User: The site on nuclear transport factor 2 from Agaricomycetes mixes oily and aromatic side chains with polar ones, beside a glycine-rich loop. How does a 93-residue minibinder cover such a surface without stranding polar groups away from water?

Target sequence: MADEIAKQFVQYYYATFDQNRASLAPLYRPNSALTWEKDQFKGHEAIVEKLTSLPSGVVHQVSTLDAQPSNETVASILVMVTGALVIDDNQPMQFSQTFHLLPDGGSYYIFNDIFRLNLG

Starting binder: QELSNREIFEKLIREFEKQISLSKDPDIRENAAEEVRIQKEAAKNAKNDAEMNILVLLMKFLVLTMKRAVYLERERAERRRRRGRGGGRGRHR

The two are predicted to dock like this:
């Protein structure tokens, strides 16, 4: 069950990121946090502002996806993605991204989001 | 013939609404009903098939998450009923 939700979430997330990333705003809440490399952003407004400031010609190519429950009583899900990030015609860059999804009102939102380019 | 993204979206909306009806949690039902309105309006305003595809992906995600929420709701209710029936029965040996 967690694997199915994580897989569908990741498909939606990157398709939206690559096509119209401002539409990701409803996945984030005021208590959400993004770590983008060394920089940290708190709350859906700051997070979306950061994401929309990134280059527009981005394509994510997922290589691996792992998911597991992150809590014994709360139905939260930890998702780890590795893959390649292609910006315009540049060489693919390897990346890792972790999402911590918390349940809320019958759906999930991103409580924590950690992104890193794998440069070395 | 393959279903169009609009036909798939409509199918997913019906499945989502079915899942809403299975929940007994008024907060879940209220939030999900609002989500249905939002997604139907987004579909009405979608300009091309790429935008519809994004809505389809979102609805697939929302259907899965609602199914899980309904499942967990029932599991918690079953655990409460078993605890209520068996309460205070621990024998220490």
């Amino acid at each position: 069950m967690a694997d199915e939700i994580a897989k569908q979430f990741v498909q939606y997330y990157y398709a939206t990121f690559d096509q119209n990333r401002a539409s990701l705003a409803p996945l984030y809440r005021p208590n959400s946090a993004l770590t983008w490399e060394k920089d940290q952003f708190k709350g859906h407004e700051a997070i979306v502002e950061k994401l929309t400031s990134l280059p527009s010609g981005v394509v994510h190519q997922v290589s691996t996806l792992d998911a597991q429950p992150s809590n014994e009583t709360v139905a939260s899900i930890l998702v780890m993605v590795t893959g390649a990030l292609v910006i315009d015609d540049n060489q693919p860059m390897q990346f890792s991204q972790t999402f911590h999804l918390l349940p809320d009102g019958g759906s999930y939102y991103i409580f924590n989001d950690i992104f890193r380019l794998n440069l070395g | 013939q393959e279903l169009s993204n609009r036909e798939i979206f409509e199918k997913l909306i019906r499945e989502f609404e079915k899942q809403i009806s299975l929940s007994k949690d008024p907060d879940i039902r209220e939030n999900a009903a609002e989500e249905v309105r939002i997604q139907k309006e987004a579909a009405k305003n979608a300009k091309n098939d790429a935008e519809m595809n994004i809505l389809v992906l979102l609805m697939k995600f929302l259907v899965l998450t609602m199914k899980r929420a309904v499942y967990l709701e029932r599991e918690r209710a079953e655990r409460r009923r078993r605890r209520g029936r068996g309460g205070g029965r621990g024998r220490h040996r």

Expert: All structures and binding effects here are computed, not measured. The binder starts with its third helix against the target's Ile5, Gln8, Phe9 and Tyr12, extending to Gly106 and Tyr108. Each candidate is compared with the template, the best design so far.

User: With Leu57Phe in the binder, is binding tightened or loosened?

Expert: Greatly loosened, by the prediction. Leucine rests against the target's Gln11 and Tyr12, its backbone hydrogen-bonding to Gln8. With phenylalanine no reliable binding arrangement emerges, so poor fit of the rigid ring is only a guess.

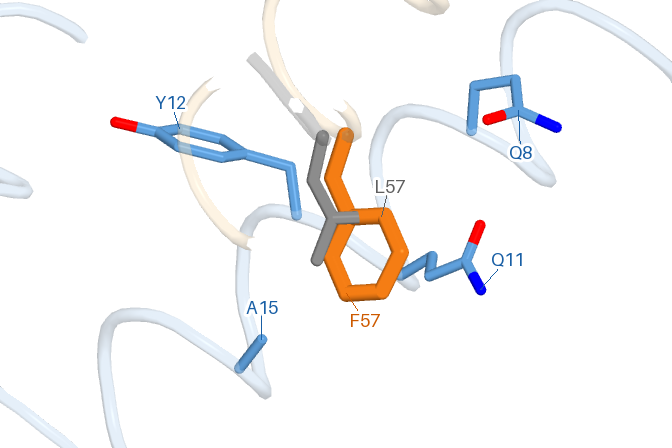
Leu57Phe near Gln8, Gln11 and Tyr12, with the old side chain gray, the new one orange and target residues blue. Throughout, dashed lines are the polar contacts of just the one model drawn; the description keeps to bonds found in a majority of the models.

User: Does Leu64Met reduce affinity?

Expert: Yes, predicted affinity decreases. Leucine touches the target's Glu4, Ile5 and Gln8, while methionine keeps only Glu4. The binder also loses the Leu57 hydrogen bond and Thr65's contact with target Ser107, suggesting that the longer chain unsettles its neighbors.

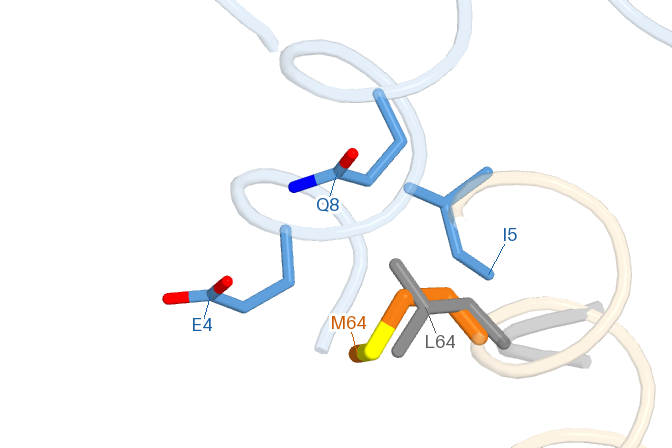
Leu64Met beside target Glu4, Ile5 and Gln8.

User: Is Phe61Tyr expected to keep, gain or lose binding?

Expert: It is likely to lose a great deal. Phenylalanine sits among the target's Ile5, Gln8 and Phe9, and the tyrosine version yields no trustworthy complex. This largely oily spot may offer the added hydroxyl neither room nor a partner.

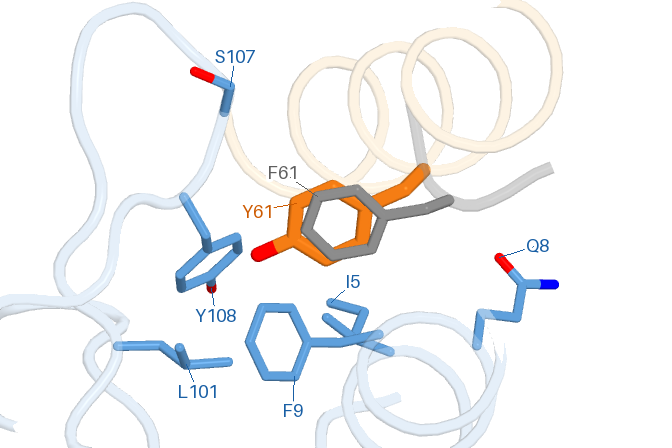
Phe61Tyr with target Ile5, Gln8, Phe9 and Tyr108.

User: I'm deciding whether to order Leu57Tyr. Does it bind better or worse than the template?

Expert: Worse; modelled binding drops. Tyrosine keeps the target's Gln11 and Tyr12 and reaches Ala15, but the backbone bond to Gln8 goes, as does binder Thr65's contact with Ser107. Extra reach apparently doesn't ensure a better fit.

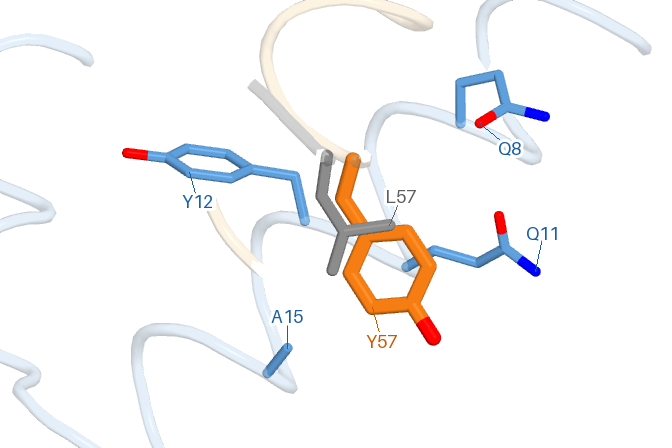
Leu57Tyr alongside target Gln11, Tyr12 and Ala15.

User: Does Leu57Gln leave binding intact?

Expert: No, it severely impairs predicted binding. Glutamine retains the target's Tyr12 but gives up Gln11 and the bond to Gln8. A polar amide is probably a poor replacement for leucine's hydrocarbon surface.

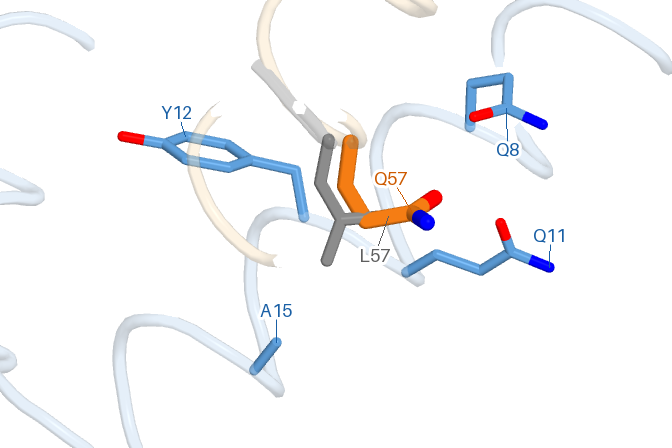
Leu57Gln near target Gln8, Gln11 and Tyr12.

User: Is binding better after Glu51His, or not?

Expert: It is predicted to be worse. Either residue merely grazes the target's Gln19. The substitution removes a negative charge and binder Leu57 loses its hydrogen bond, but the local contacts offer no clear explanation.

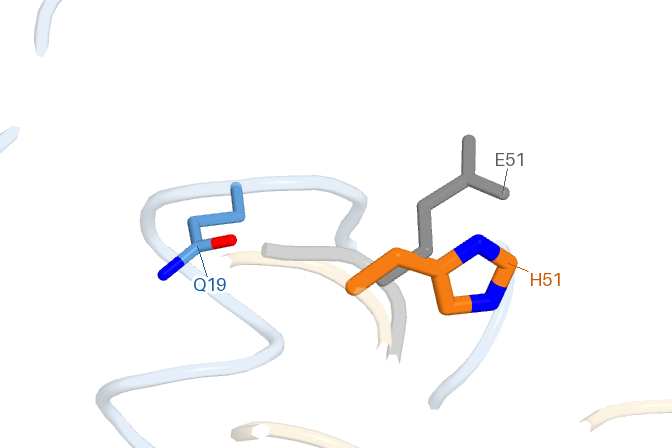
Glu51His and target Gln19.

User: Does Leu58Ile tighten or loosen binding?

Expert: It loosens it sharply in the model. Both isomers touch the target's Tyr12. Binder Ile54 gains Thr16 and Phe61 gains Tyr12, while the Leu57 hydrogen bond and Thr65's contact with Ser107 disappear. Branching nearer the backbone may shift how the helix sits.

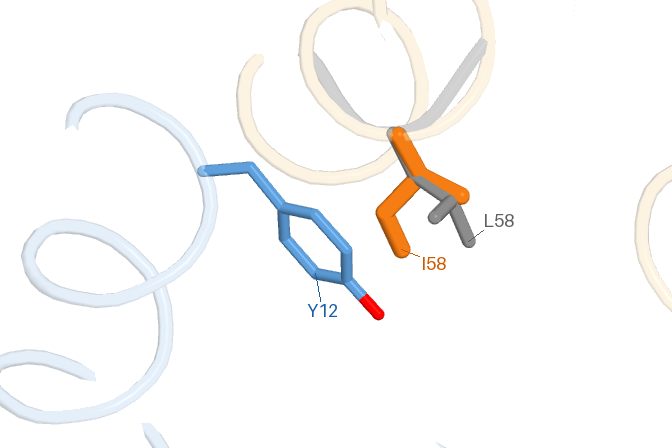
Leu58Ile next to target Tyr12.

User: Does Leu64Tyr lower affinity?

Expert: Yes, computed affinity falls steeply. Tyrosine keeps the target's Glu4 and Gln8 but loses Ile5, which binder Thr65 now touches. Contacts with target Gly106 and Ser107 are lost, along with the Leu57 hydrogen bond. The ring is probably too bulky.

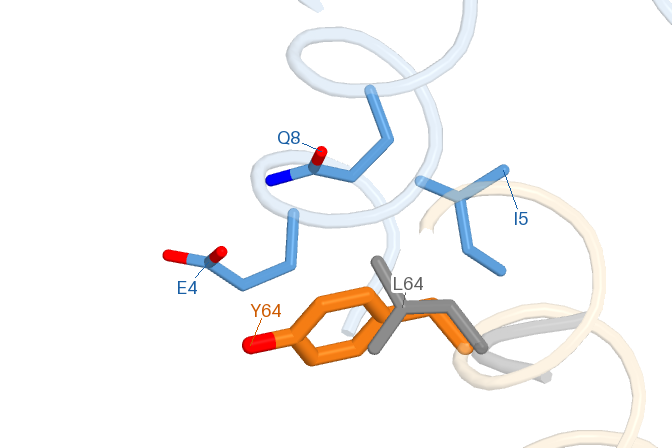
Leu64Tyr among target Glu4, Ile5 and Gln8.

User: Should Thr65Ser keep, gain or lose binding?

Expert: It is likely to gain binding, and this candidate becomes the template. Serine still touches the target's Ser107 and Tyr108, although threonine's hydrogen bond to the Gly106 backbone goes, as does Leu57's to Gln8. Binder Phe61 now reaches Tyr108, so removing a methyl group may let the surfaces settle closer.

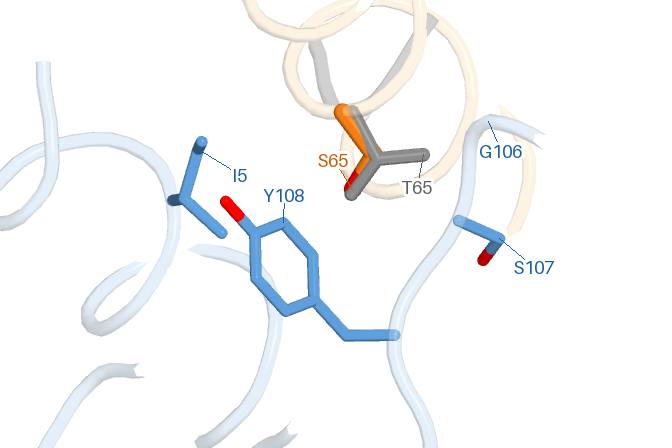
Thr65Ser by target Gly106, Ser107 and Tyr108.

User: If I order Leu58Ile on this new template, is it better or worse?

Expert: Much worse, by prediction, as before. Position 58 still touches the target's Tyr12, and binder Phe61 again gains it, but Ile54 loses it and Ser65 leaves Ser107. Shape seems to matter here, beyond oiliness.

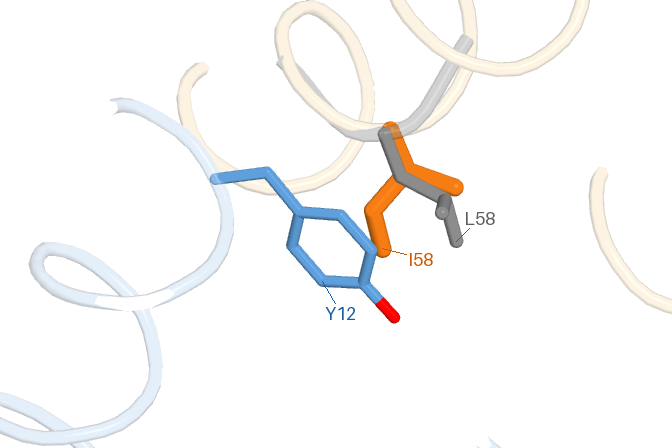
Leu58Ile in the Ser65 template, with target Tyr12.

User: Does binding stay intact with Leu64Ala?

Expert: Yes, predicted binding is essentially untouched, and the template stays. Alanine keeps only the target's Ile5, dropping Glu4 and Gln8, and binder Ser65 loses Ser107. Position 64 apparently tolerates shrinking more readily than enlargement.

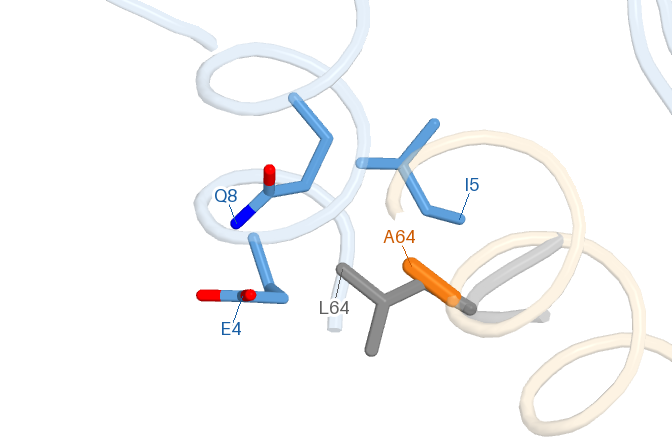
Leu64Ala facing target Glu4, Ile5 and Gln8.

User: Is binding better after Leu57Ser?

Expert: No, it is expected to be worse. Serine stays on the target's Tyr12 but lets go of Gln11. With both polar and aromatic replacements faring poorly, a medium-sized aliphatic side chain seems best suited here.

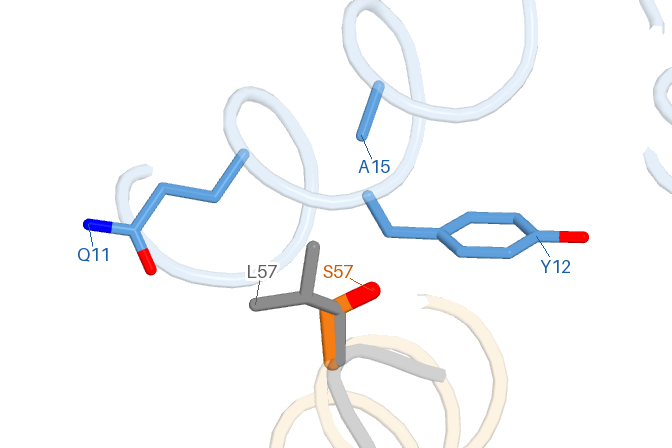
Leu57Ser near target Gln11, Tyr12 and Ala15.

User: With Met66Gln, is binding tighter or looser?

Expert: Looser, by the look of the prediction. Methionine lies against the target's Gly106, and their backbones share a hydrogen bond. Glutamine preserves the bond but not the packing, and binder Ser65 loses Ser107. The amide may cover this loop less well.

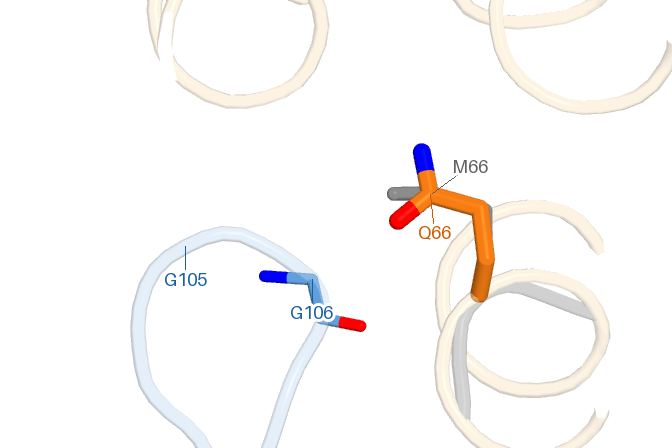
Met66Gln beside target Gly105 and Gly106.

User: Does Arg68Tyr reduce affinity?

Expert: No, predicted affinity increases, and the substitution joins Ser65 in the template. Arginine touches the target's Ile5 and hydrogen-bonds to Tyr108. Tyrosine gives up that bond but covers Met1 as well as Ile5, while binder Ser65 loses Ser107. A ring plausibly suits these oily side chains better than a charged group does.

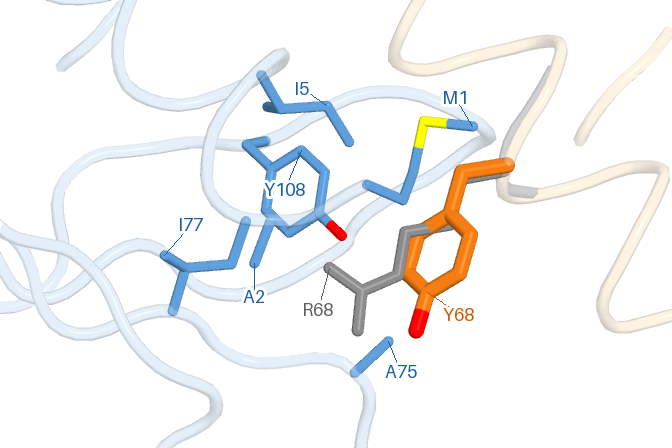
Arg68Tyr with target Met1, Ile5 and Tyr108.

User: Is Ile54Leu likely to keep, gain or lose binding?

Expert: It is likely to keep it, so the template is unchanged. Leucine trades the target's Tyr12 for Thr16 while holding Ala15 and Gln19. Either isomer seems to supply enough hydrophobic surface.

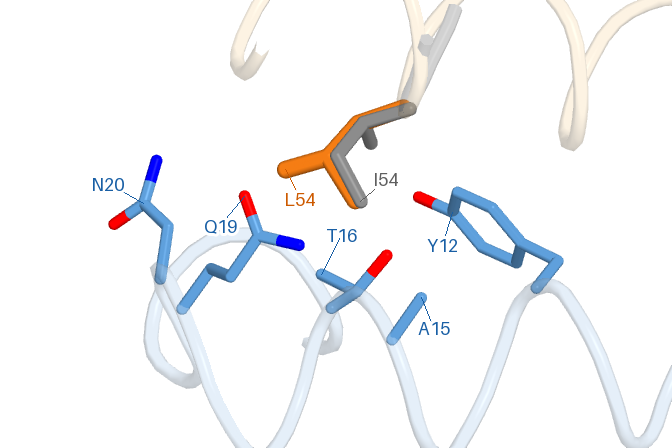
Ile54Leu near target Tyr12, Ala15, Thr16 and Gln19.

User: I'm considering ordering Phe61Ala. Is it better or worse than the template?

Expert: Worse; computed binding drops. Alanine keeps the target's Gln8 but loses Ile5 and Phe9, and binder Ile28 leaves Gly106. Taken with the tyrosine result, this suggests a space that suits an unadorned ring.

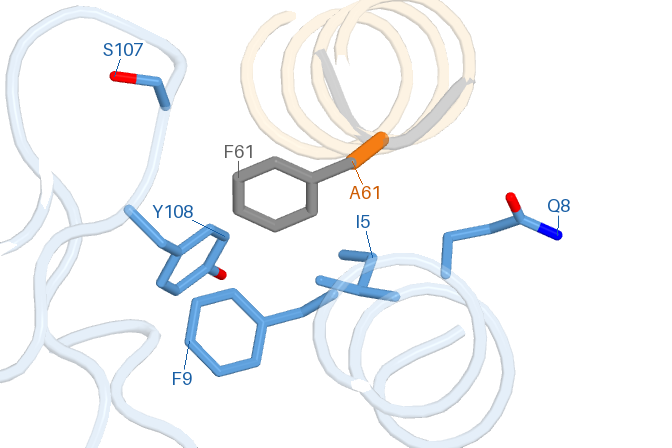
Phe61Ala among target Ile5, Gln8 and Phe9.

User: Does Met66His leave binding intact?

Expert: Yes, it is about the same in the model, and the template keeps methionine. Histidine only brushes the target's Gly106 and loses the backbone bond, but binder Asn31 gains a hydrogen bond to the Gly105 backbone. That may compensate in a way not seen with glutamine.

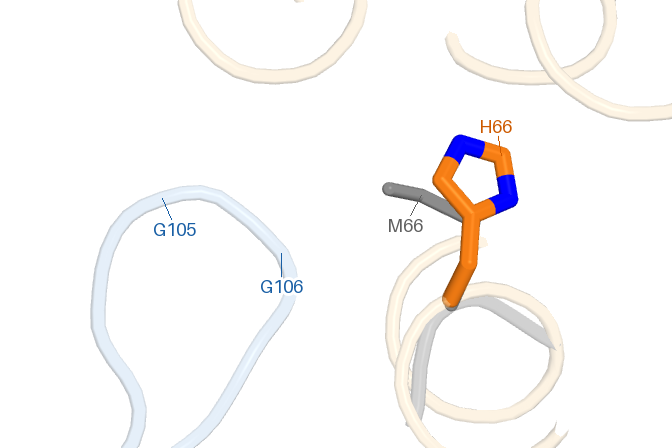
Met66His by target Gly105 and Gly106.

User: Is binding better after Ile54Pro, or not?

Expert: It is predicted to be far worse. Isoleucine touches the target's Tyr12, Ala15 and Gln19, whereas proline makes no lasting contact and the binder sits differently. Proline lacks a backbone amide hydrogen and probably distorts the helix.

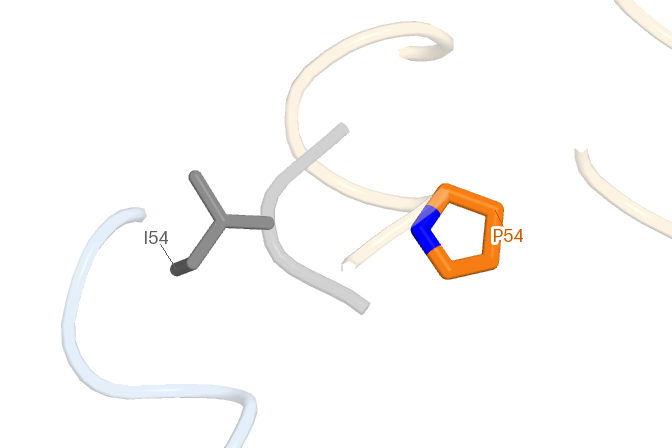
Ile54Pro, with the template laid onto the candidate's pose and no target residues drawn.

User: Which design comes out best overall?

Expert: The one carrying Thr65Ser and Arg68Tyr. It is predicted to bind far better than the starting design, with a confidently modelled interface.

Final binder: QELSNREIFEKLIREFEKQISLSKDPDIRENAAEEVRIQKEAAKNAKNDAEMNILVLLMKFLVLSMKYAVYLERERAERRRRRGRGGGRGRHR

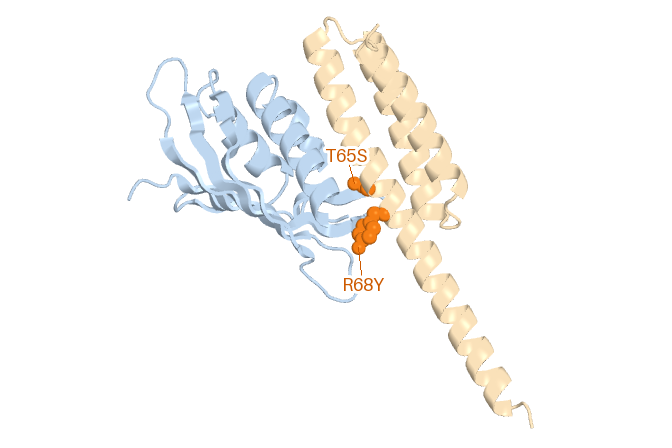
The final complex, with the target pale blue, the binder pale orange and the side chains that differ from the start as orange spheres.

User: What does this target want from a binder?

Expert: The predictions favor a helix with closely fitted hydrophobic side chains. Binder Phe61 belongs against the target's Ile5, Gln8 and Phe9, and Leu57 and Leu58 against Tyr12. Position 54 takes isoleucine or leucine near Ala15 and Gln19, and position 64 takes leucine or alanine near Ile5.

Farther along, they favor a small serine at binder position 65 beside the target's Tyr108, methionine or histidine at 66 by Gly106, and tyrosine at 68 over Met1 and Ile5. Both improvements give up a hydrogen bond, so fit appears to matter more than preserving every polar contact.

In the binder, the predictions argue against aromatic or polar replacements at 57, isoleucine at 58, tyrosine or alanine at 61, larger side chains at 64, glutamine at 66, histidine at 51 and proline at 54.